The target is a DUF600 family protein from Eubacteriales.

Target sequence: MNLDFQDIFNELLNILPSGWENAIFMAEYTSGSYSMRCYSKESNNNYINVMKMKGISKPQVIKTYKALNDIFQKERMELVESSWYAITLKFDKNGKFSSDFDYNSHEENVLEYLEQWEQKNVL

Starting binder sequence: NDDDDDDIDILFDDENEDFDAVMNLAIALLEKYKGAEAKALLKLVKKLKKEAKTEEEKEEALEEAKEKILSMRFIN

Computed backbone of the complex, before any changes:
């Protein structure tokens, strides 16, 4: 695995609110496109998409996702025969970290896939 | 330097809050692409535009469309 998770985490810190305790990030790739989402929570609150958070700079979120795409596409291009199509990262303020990779394409049902992912991981 | 990124950024300019204008721009943007994700979003955006009737529903539909489109990027 050639992903630099420290660099990924440093990028994500640009869009996490002050006081965050847990975060979940996901990226998925289809033919000709990708999408990303990041959820954050404090204490006993529910996860909230960072794009919907009060005071968040949407341009900063887009800039962060473009930077992450550069990191991910470098890895995906190096893994041509065994490339992953989605990555889920879960982490907390104390540095506990996990990653999960999906090696199956969900291009034919991408919105249903994303809804199922949200139900499993966020809601 | 893809035109698609510039079009997406223009769509979500804070000064462009007219529901019909934003939804129509989103539809026009998504119609440029042939990929399955773009087609799925196009169907969703058309549904949201058709179904939103009250100002509250329109605000919710606009936010959902912006969020989903902003999360998506096209690979050069």
């Amino acid at each position: 695995m050639n992903l630099d998770f420290q660099d990924i985490f440093n990028e994500l810190l640009n869009i996490l609110p002050s006081g965050w305790e847990n975060a979940i990030f996901m990226a998925e790739y289809t033919s000709g496109s990708y999408s990303m989402r990041c959820y954050s929570k404090e204490s006993n609150n529910n996860y909230i998409n960072v794009m919907k958070m009060k005071g968040i700079s949407k341009p900063q979120v887009i800039k962060t996702y473009k930077a992450l795409n550069d990191i991910f596409q470098k890895e995906r291009m190096e893994l041509v025969e065994s490339s992953w199509y989605a990555i889920t990262l879960k982490f907390d303020k104390n540095g506990k970290f996990s990653s999960d990779f999906d090696y199956n394409s969900h291009e034919e049902n991408v919105l249903e896939y994303l809804e199922q992912w949200e139900q499993k991981n966020v809601l | 330097n893809d035109d698609d990124d510039d079009d997406i950024d223009i769509l979500f300019d804070d000064e462009n809050e007219d529901f019909d204008a934003v939804m129509n721009l989103a539809i026009a943007l998504l119609e440029k692409y042939k990929g399955a994700e773009a087609k799925a979003l196009l169907k969703l955006v058309k549904k949201l535009k058709k179904e939103a009737k009250t100002e509250e529903e329109k605000e919710e539909a606009l936010e959902e469309a912006k969020e989903k489109i902003l999360s998506m990027r096209f690979i050069n």

All structures and changes in binding described here come from computation, not from measurement.

The first mutant carries A36P, in the binder's third helix, where alanine rests against Glu107 in a target loop. The predicted affinity conferred by A36P roughly equals that of the parent, the best design so far, which therefore stays in place. Proline keeps the Glu107 contact and also reaches the target's Ser31, to no evident advantage.

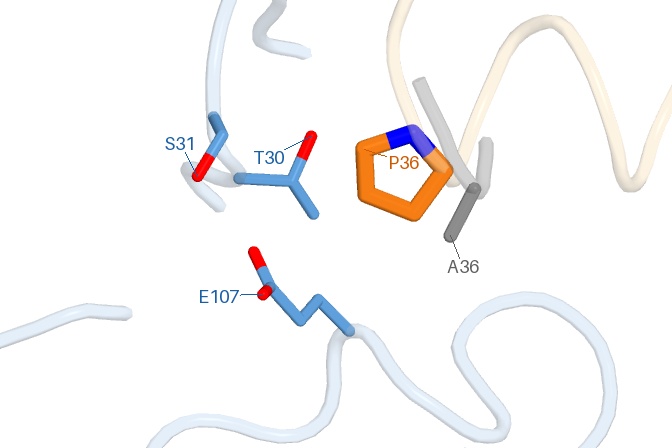
The A36P swap near target Thr30, Ser31 and Glu107, with the old side chain in gray, the new one in orange and target residues in blue. These views use one predicted model apiece and draw its polar contacts as dashes; the discussion ignores those that don't recur across predictions.

E37R changes the next residue of that helix. The binder's glutamate hydrogen-bonds to target Ser33 and Ser35 and touches Val110, while lying close to the like charge of Glu28. Introducing E37R is predicted to raise binding, and this mutant becomes the parent. Arginine forms a salt bridge with Glu28, hydrogen-bonds to Thr30 and Ser33, and lies against Tyr34 and Val110. The likely gain comes from replacing a repelled carboxylate with a hydrogen-bond donor suited to this acidic, hydroxyl-rich surface.

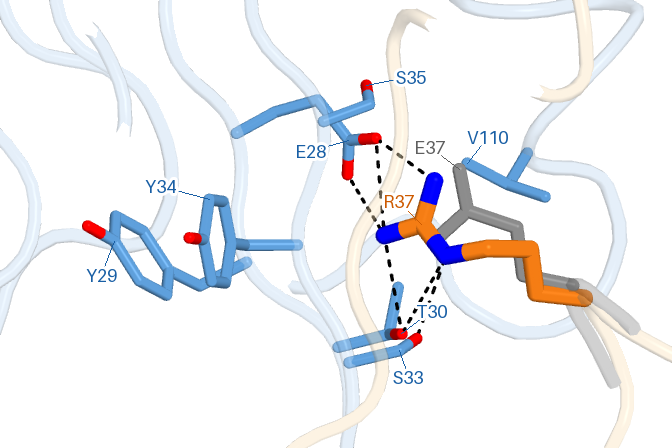
E37R beside target Glu28, Thr30, Ser33, Tyr34, Ser35 and Val110.

I75V shortens a residue in the binder's terminal loop. Isoleucine covers target Gly32, Ser33 and Tyr34, and its backbone hydrogen-bonds to that of Gly32. In the I75V mutant, modelled recognition of the target is essentially intact, and the parent is retained. Valine gives up contact with Ser33 and Tyr34 but keeps the backbone bond, suggesting that the extra side-chain reach matters little.

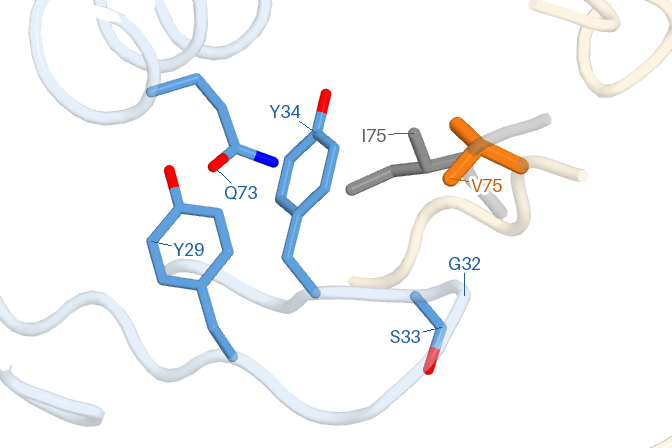
I75V with target Tyr29, Gly32, Ser33, Tyr34 and Gln73.

R37H replaces the binder arginine that pairs with target Glu28 and hydrogen-bonds to Thr30 and Ser33. Relative to the parent, computed binding persists almost unchanged, and arginine stays. Histidine hydrogen-bonds to Glu28 and Ser33 while fitting against Thr30, Tyr34, Ser35 and Val110. A full salt bridge thus seems unnecessary if the side chain can still donate a hydrogen bond to the carboxylate.

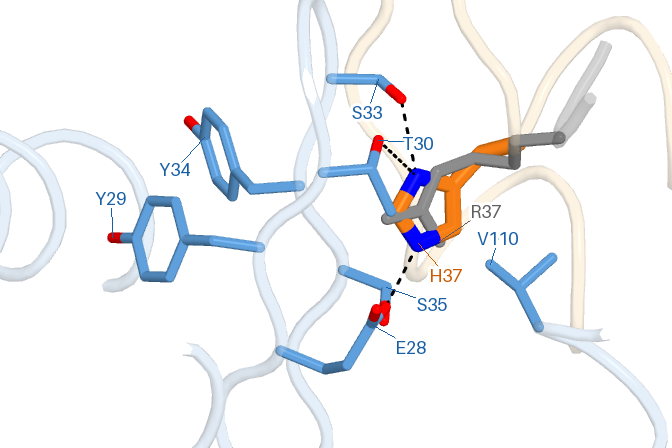
R37H among target Glu28, Thr30, Ser33, Tyr34, Ser35 and Val110.

S71P falls at the end of the binder's fourth helix, where serine makes a main-chain hydrogen bond with Met36 of a target strand. S71P is predicted to preserve affinity, and the parent stands. The bond survives, presumably through the binder's carbonyl oxygen, since proline has no amide hydrogen to offer. The serine hydroxyl appears dispensable.

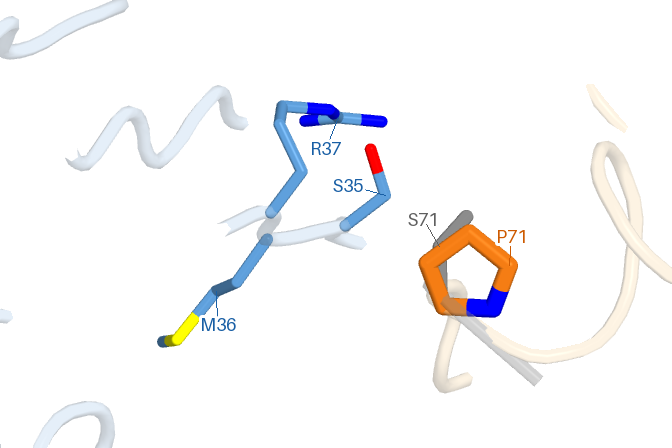
S71P next to target Ser35, Met36 and Arg37.

I69V trims a residue of the same binder helix that has no persistent contact with the target. The modelled affinity conferred by I69V is about that of the parent, and the swap is set aside. Valine also stays clear of the target, so the missing methyl group probably goes unfelt at the interface.

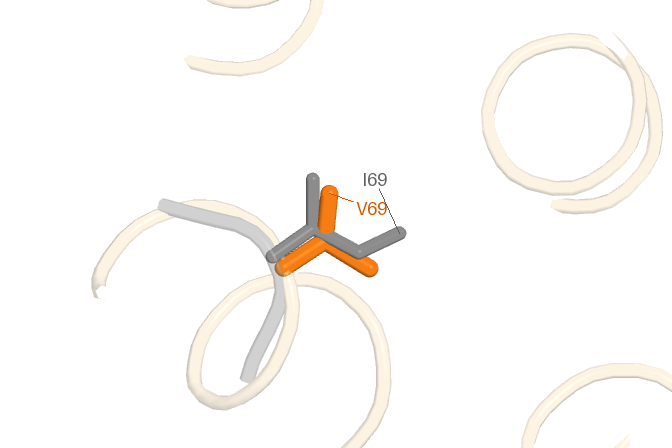
I69V, with no target residue near enough to be drawn.

F74N lies in the binder's short strand, where the phenyl ring leans on target Ser33. Introducing F74N is expected to lower binding, so phenylalanine is kept. Asparagine only grazes Gly32, Ser33 and Tyr34 of the target. A broad ring probably covers this edge better than a small amide, and it may also help the binder hold its strand conformation.

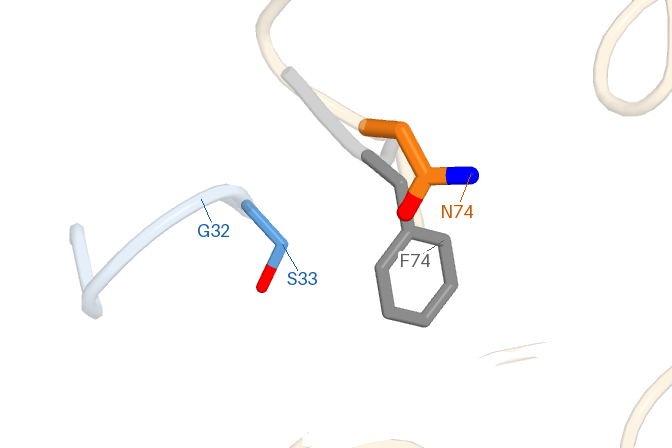
F74N beside target Gly32 and Ser33.

F12A removes a ring from the binder's first helix, where it meets target Met51, Lys58 and Ile62. In the F12A mutant, predicted recognition is better, and it becomes the new parent. Alanine touches only the target's Pro59, but elsewhere binder Asp9 settles against Ile62, and binder Asp6 and Glu63 form salt bridges with target Lys66 and Lys58, respectively. One reading is that the rigid ring fitted awkwardly and kept the binder's acidic groups from settling against this lysine-bearing helix.

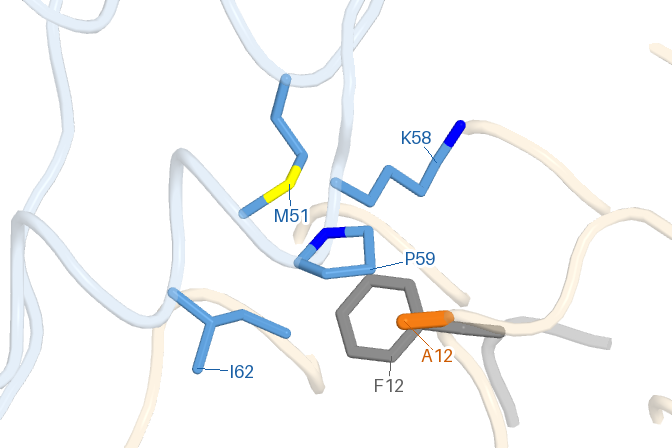
F12A facing target Met51, Lys58, Pro59 and Ile62.

S71F places a ring where the binder's serine contacts the target only through the backbone of Met36. Relative to the parent, computed binding deteriorates, and the swap is dropped. Phenylalanine keeps the backbone bond and adds contacts with target Asn49 and Met51. However, binder Ala12 leaves Pro59, and binder Glu63 and Glu64 lose their salt bridges to Lys58 and Lys52, although binder Glu67 gains one to Lys52. Since compact proline is tolerated here, the ring's bulk may be shifting the binder on the target.

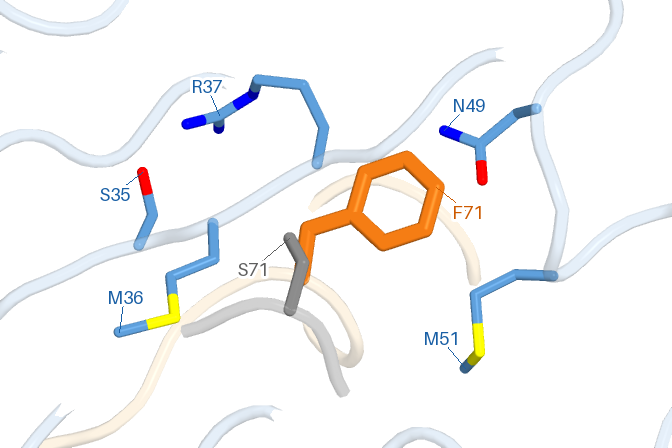
S71F near target Ser35, Met36, Arg37, Asn49 and Met51.

A36H enlarges the binder alanine that, in this parent, touches target Glu108. A36H is predicted to reduce affinity, and alanine remains. Histidine contacts both Glu107 and Glu108, while the binder's Asp6 and Asp9 lose their salt bridges to target Lys66 and its Asp5 gains one. The local contacts do not explain the decline, though the position may simply suit compact residues such as alanine and proline.

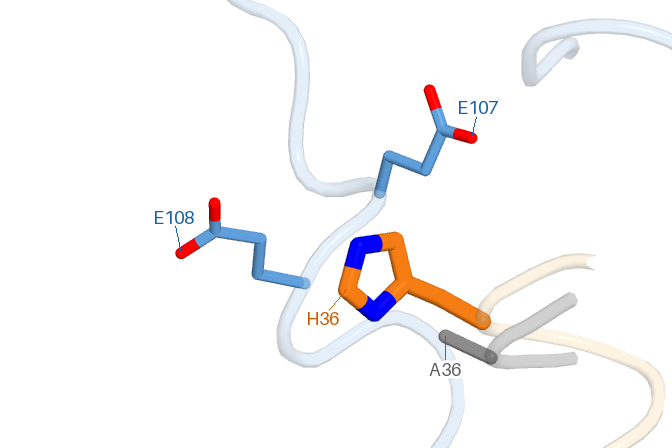
A36H against target Glu107 and Glu108.

L70M alters a residue of the binder's fourth helix that sits on the hydrophobic pair Met51 and Ile62 of the target. The computed affinity conferred by L70M matches that of the parent closely, and leucine is retained. Methionine brushes the same residues only lightly. Some looseness seems acceptable here, at least with a side chain that remains nonpolar.

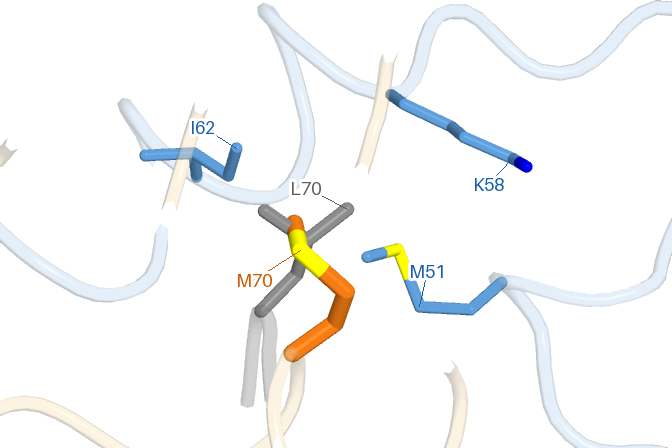
L70M with target Met51, Lys58 and Ile62.

R73G removes a side chain from the binder's strand. Arginine pairs through its backbone with target Tyr34 and lies against both Tyr34 and Lys66, whose positive charge it shares. Introducing R73G is predicted to raise binding, and the swap is carried forward. Glycine keeps only the backbone bond, while binder Arg37 gains hydrogen bonds to target Ser35 and the backbone of Ser33. Losing the side chain probably lets the strands sit together more comfortably, and relief of the charge repulsion may contribute.

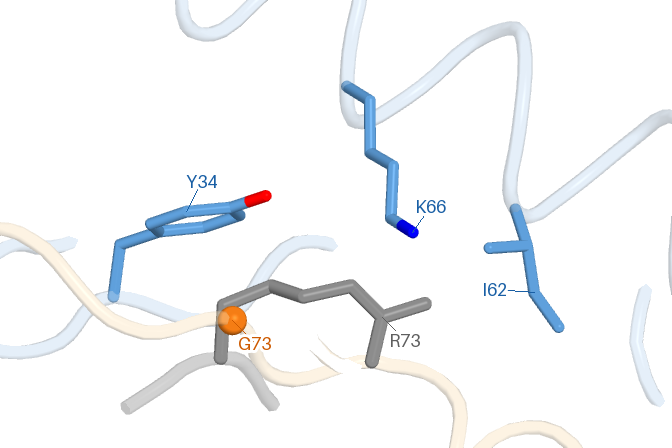
R73G beside target Tyr34, Ile62 and Lys66.

I75L exchanges the binder's loop isoleucine for its isomer. In this parent the residue touches target Tyr29, Gly32, Ser33, Tyr34 and Gln73, and retains its backbone bond to Gly32. In the I75L mutant, predicted recognition is intact, and the parent is unchanged. Leucine reproduces all of these contacts. Taken with valine, this suggests a site that is indifferent to the exact shape of an aliphatic side chain.

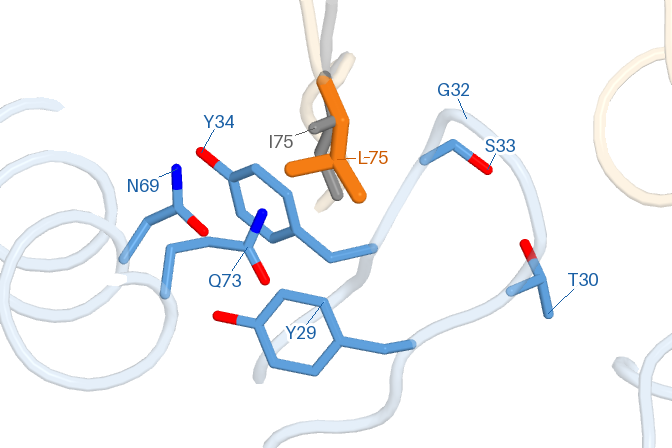
I75L among target Tyr29, Gly32, Ser33, Tyr34 and Gln73.

R37L substitutes a hydrocarbon for the binder arginine, which now links target Glu28, Thr30, Ser33 and Ser35 and touches Tyr34 and Val110. Relative to the parent, modelled binding deteriorates, and arginine is kept. Leucine holds on to Val110 alone, leaving the polar groups without their binder partner. Arginine and histidine can both bond to Glu28, whereas leucine and glutamate do not, which probably explains their ranking.

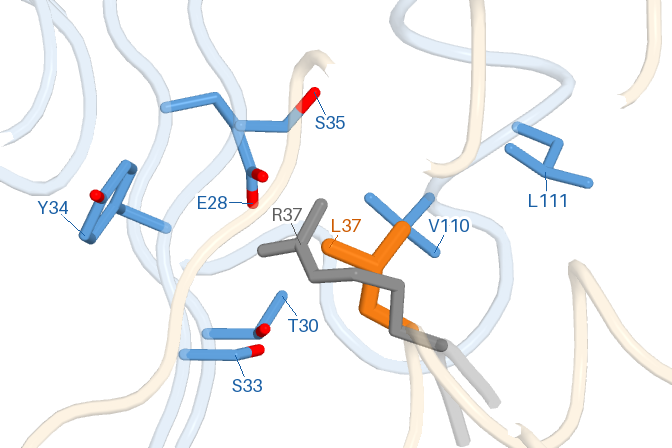
R37L near target Glu28, Thr30, Ser33, Ser35, Val110 and Leu111.

E67A truncates a glutamate in the binder's fourth helix that hydrogen-bonds to target Asn49 and lies along Met51 and Lys52. E67A is predicted to preserve affinity, and the parent carries on. Alanine loses the hydrogen bond but still touches Met51 and Lys52. The carboxylate seems to add little, perhaps because water is an equally good partner for these polar groups.

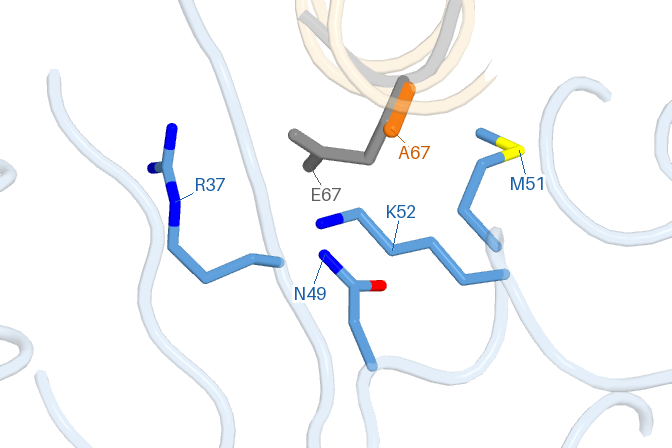
E67A with target Arg37, Asn49, Met51 and Lys52.

L41K introduces a charge into the binder's third helix, where leucine meets target Leu111. The expected affinity conferred by L41K is on a par with that of the parent, and the swap is not adopted. Lysine loses the Leu111 contact and makes only a glancing one with target Ser35. This particular hydrophobic contact appears dispensable, possibly because the binder's Ala40 and Leu44 also lie against Leu111 in the parent.

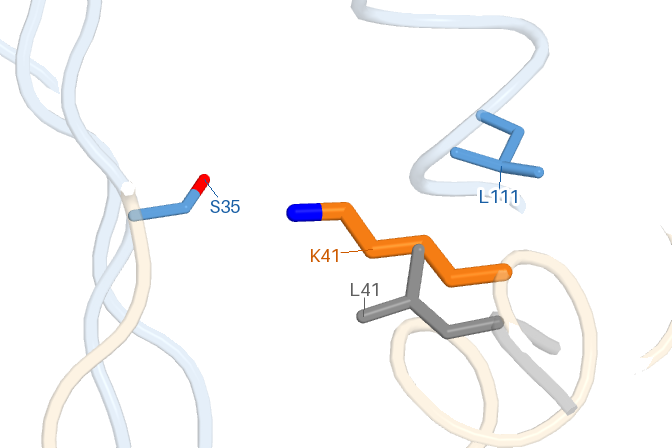
L41K near target Ser35 and Leu111.

A12M puts a longer side chain into the binder's first helix, where alanine touches target Pro59. Introducing A12M is predicted to leave binding intact, so alanine stays. Methionine reaches Lys58, Pro59 and Ile62, while binder Asp9 loses its hold on Ile62 and Lys66, and these changes may offset each other. Because a flexible chain is accepted, the earlier trouble with phenylalanine more likely reflects its rigid shape than size alone.

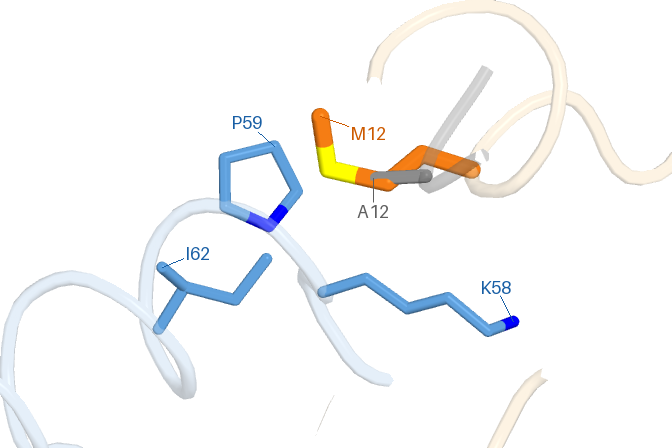
A12M facing target Lys58, Pro59 and Ile62.

G73M adds an uncharged side chain where the binder's glycine makes only a backbone bond with target Tyr34. In the G73M mutant, modelled recognition is far poorer, and glycine is retained. Methionine keeps that bond and gains contacts with Tyr34 and Ile62, but binder Asp9 parts from Ile62 and Lys66, and binder Arg37 loses its bond to the Ser33 backbone. As neutral methionine and charged arginine both trail glycine, charge cannot be the whole explanation. A long side chain here probably crowds the target and disturbs neighboring contacts.

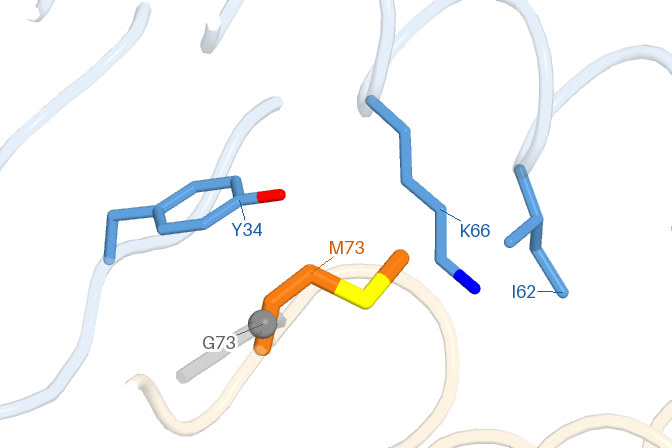
G73M beside target Tyr34, Ile62 and Lys66.

The best design overall is F12A/E37R/R73G. It is predicted to bind far better than the starting design, and its interface is modelled with confidence.

Final binder sequence: NDDDDDDIDILADDENEDFDAVMNLAIALLEKYKGARAKALLKLVKKLKKEAKTEEEKEEALEEAKEKILSMGFIN

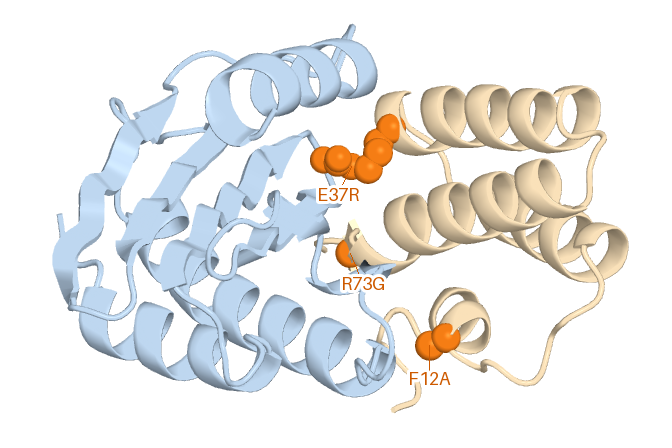
The whole final complex, with the target in pale blue, the binder in pale orange and the side chains that differ from the start as orange spheres.

For this target, the predictions favor a binder that runs its backbone along the strand edge from Gly32 to Met36, hydrogen-bonding through binder positions 71, 73 and 75. Along that stretch they favor a compact residue at 71, glycine at 73 and phenylalanine over asparagine at 74, with valine, leucine and isoleucine all acceptable at 75. Binder position 37 is best filled by a hydrogen-bond donor, arginine or histidine, that can engage the target's Glu28 and the nearby hydroxyls. Alanine or methionine suits binder position 12 opposite target Pro59, and alanine or proline suits 36 beside the target's acidic loop. Binder position 70 meets target Met51 and Ile62 with either leucine or methionine, while 41, 67 and 69 tolerate the swaps tried.

The predictions disfavor glutamate or leucine at binder position 37, phenylalanine at 12 or 71, histidine at 36 and, most sharply, a long side chain such as methionine at 73. Extra local contacts are a poor guide on this surface, where removing a side chain can do more for predicted binding than adding one.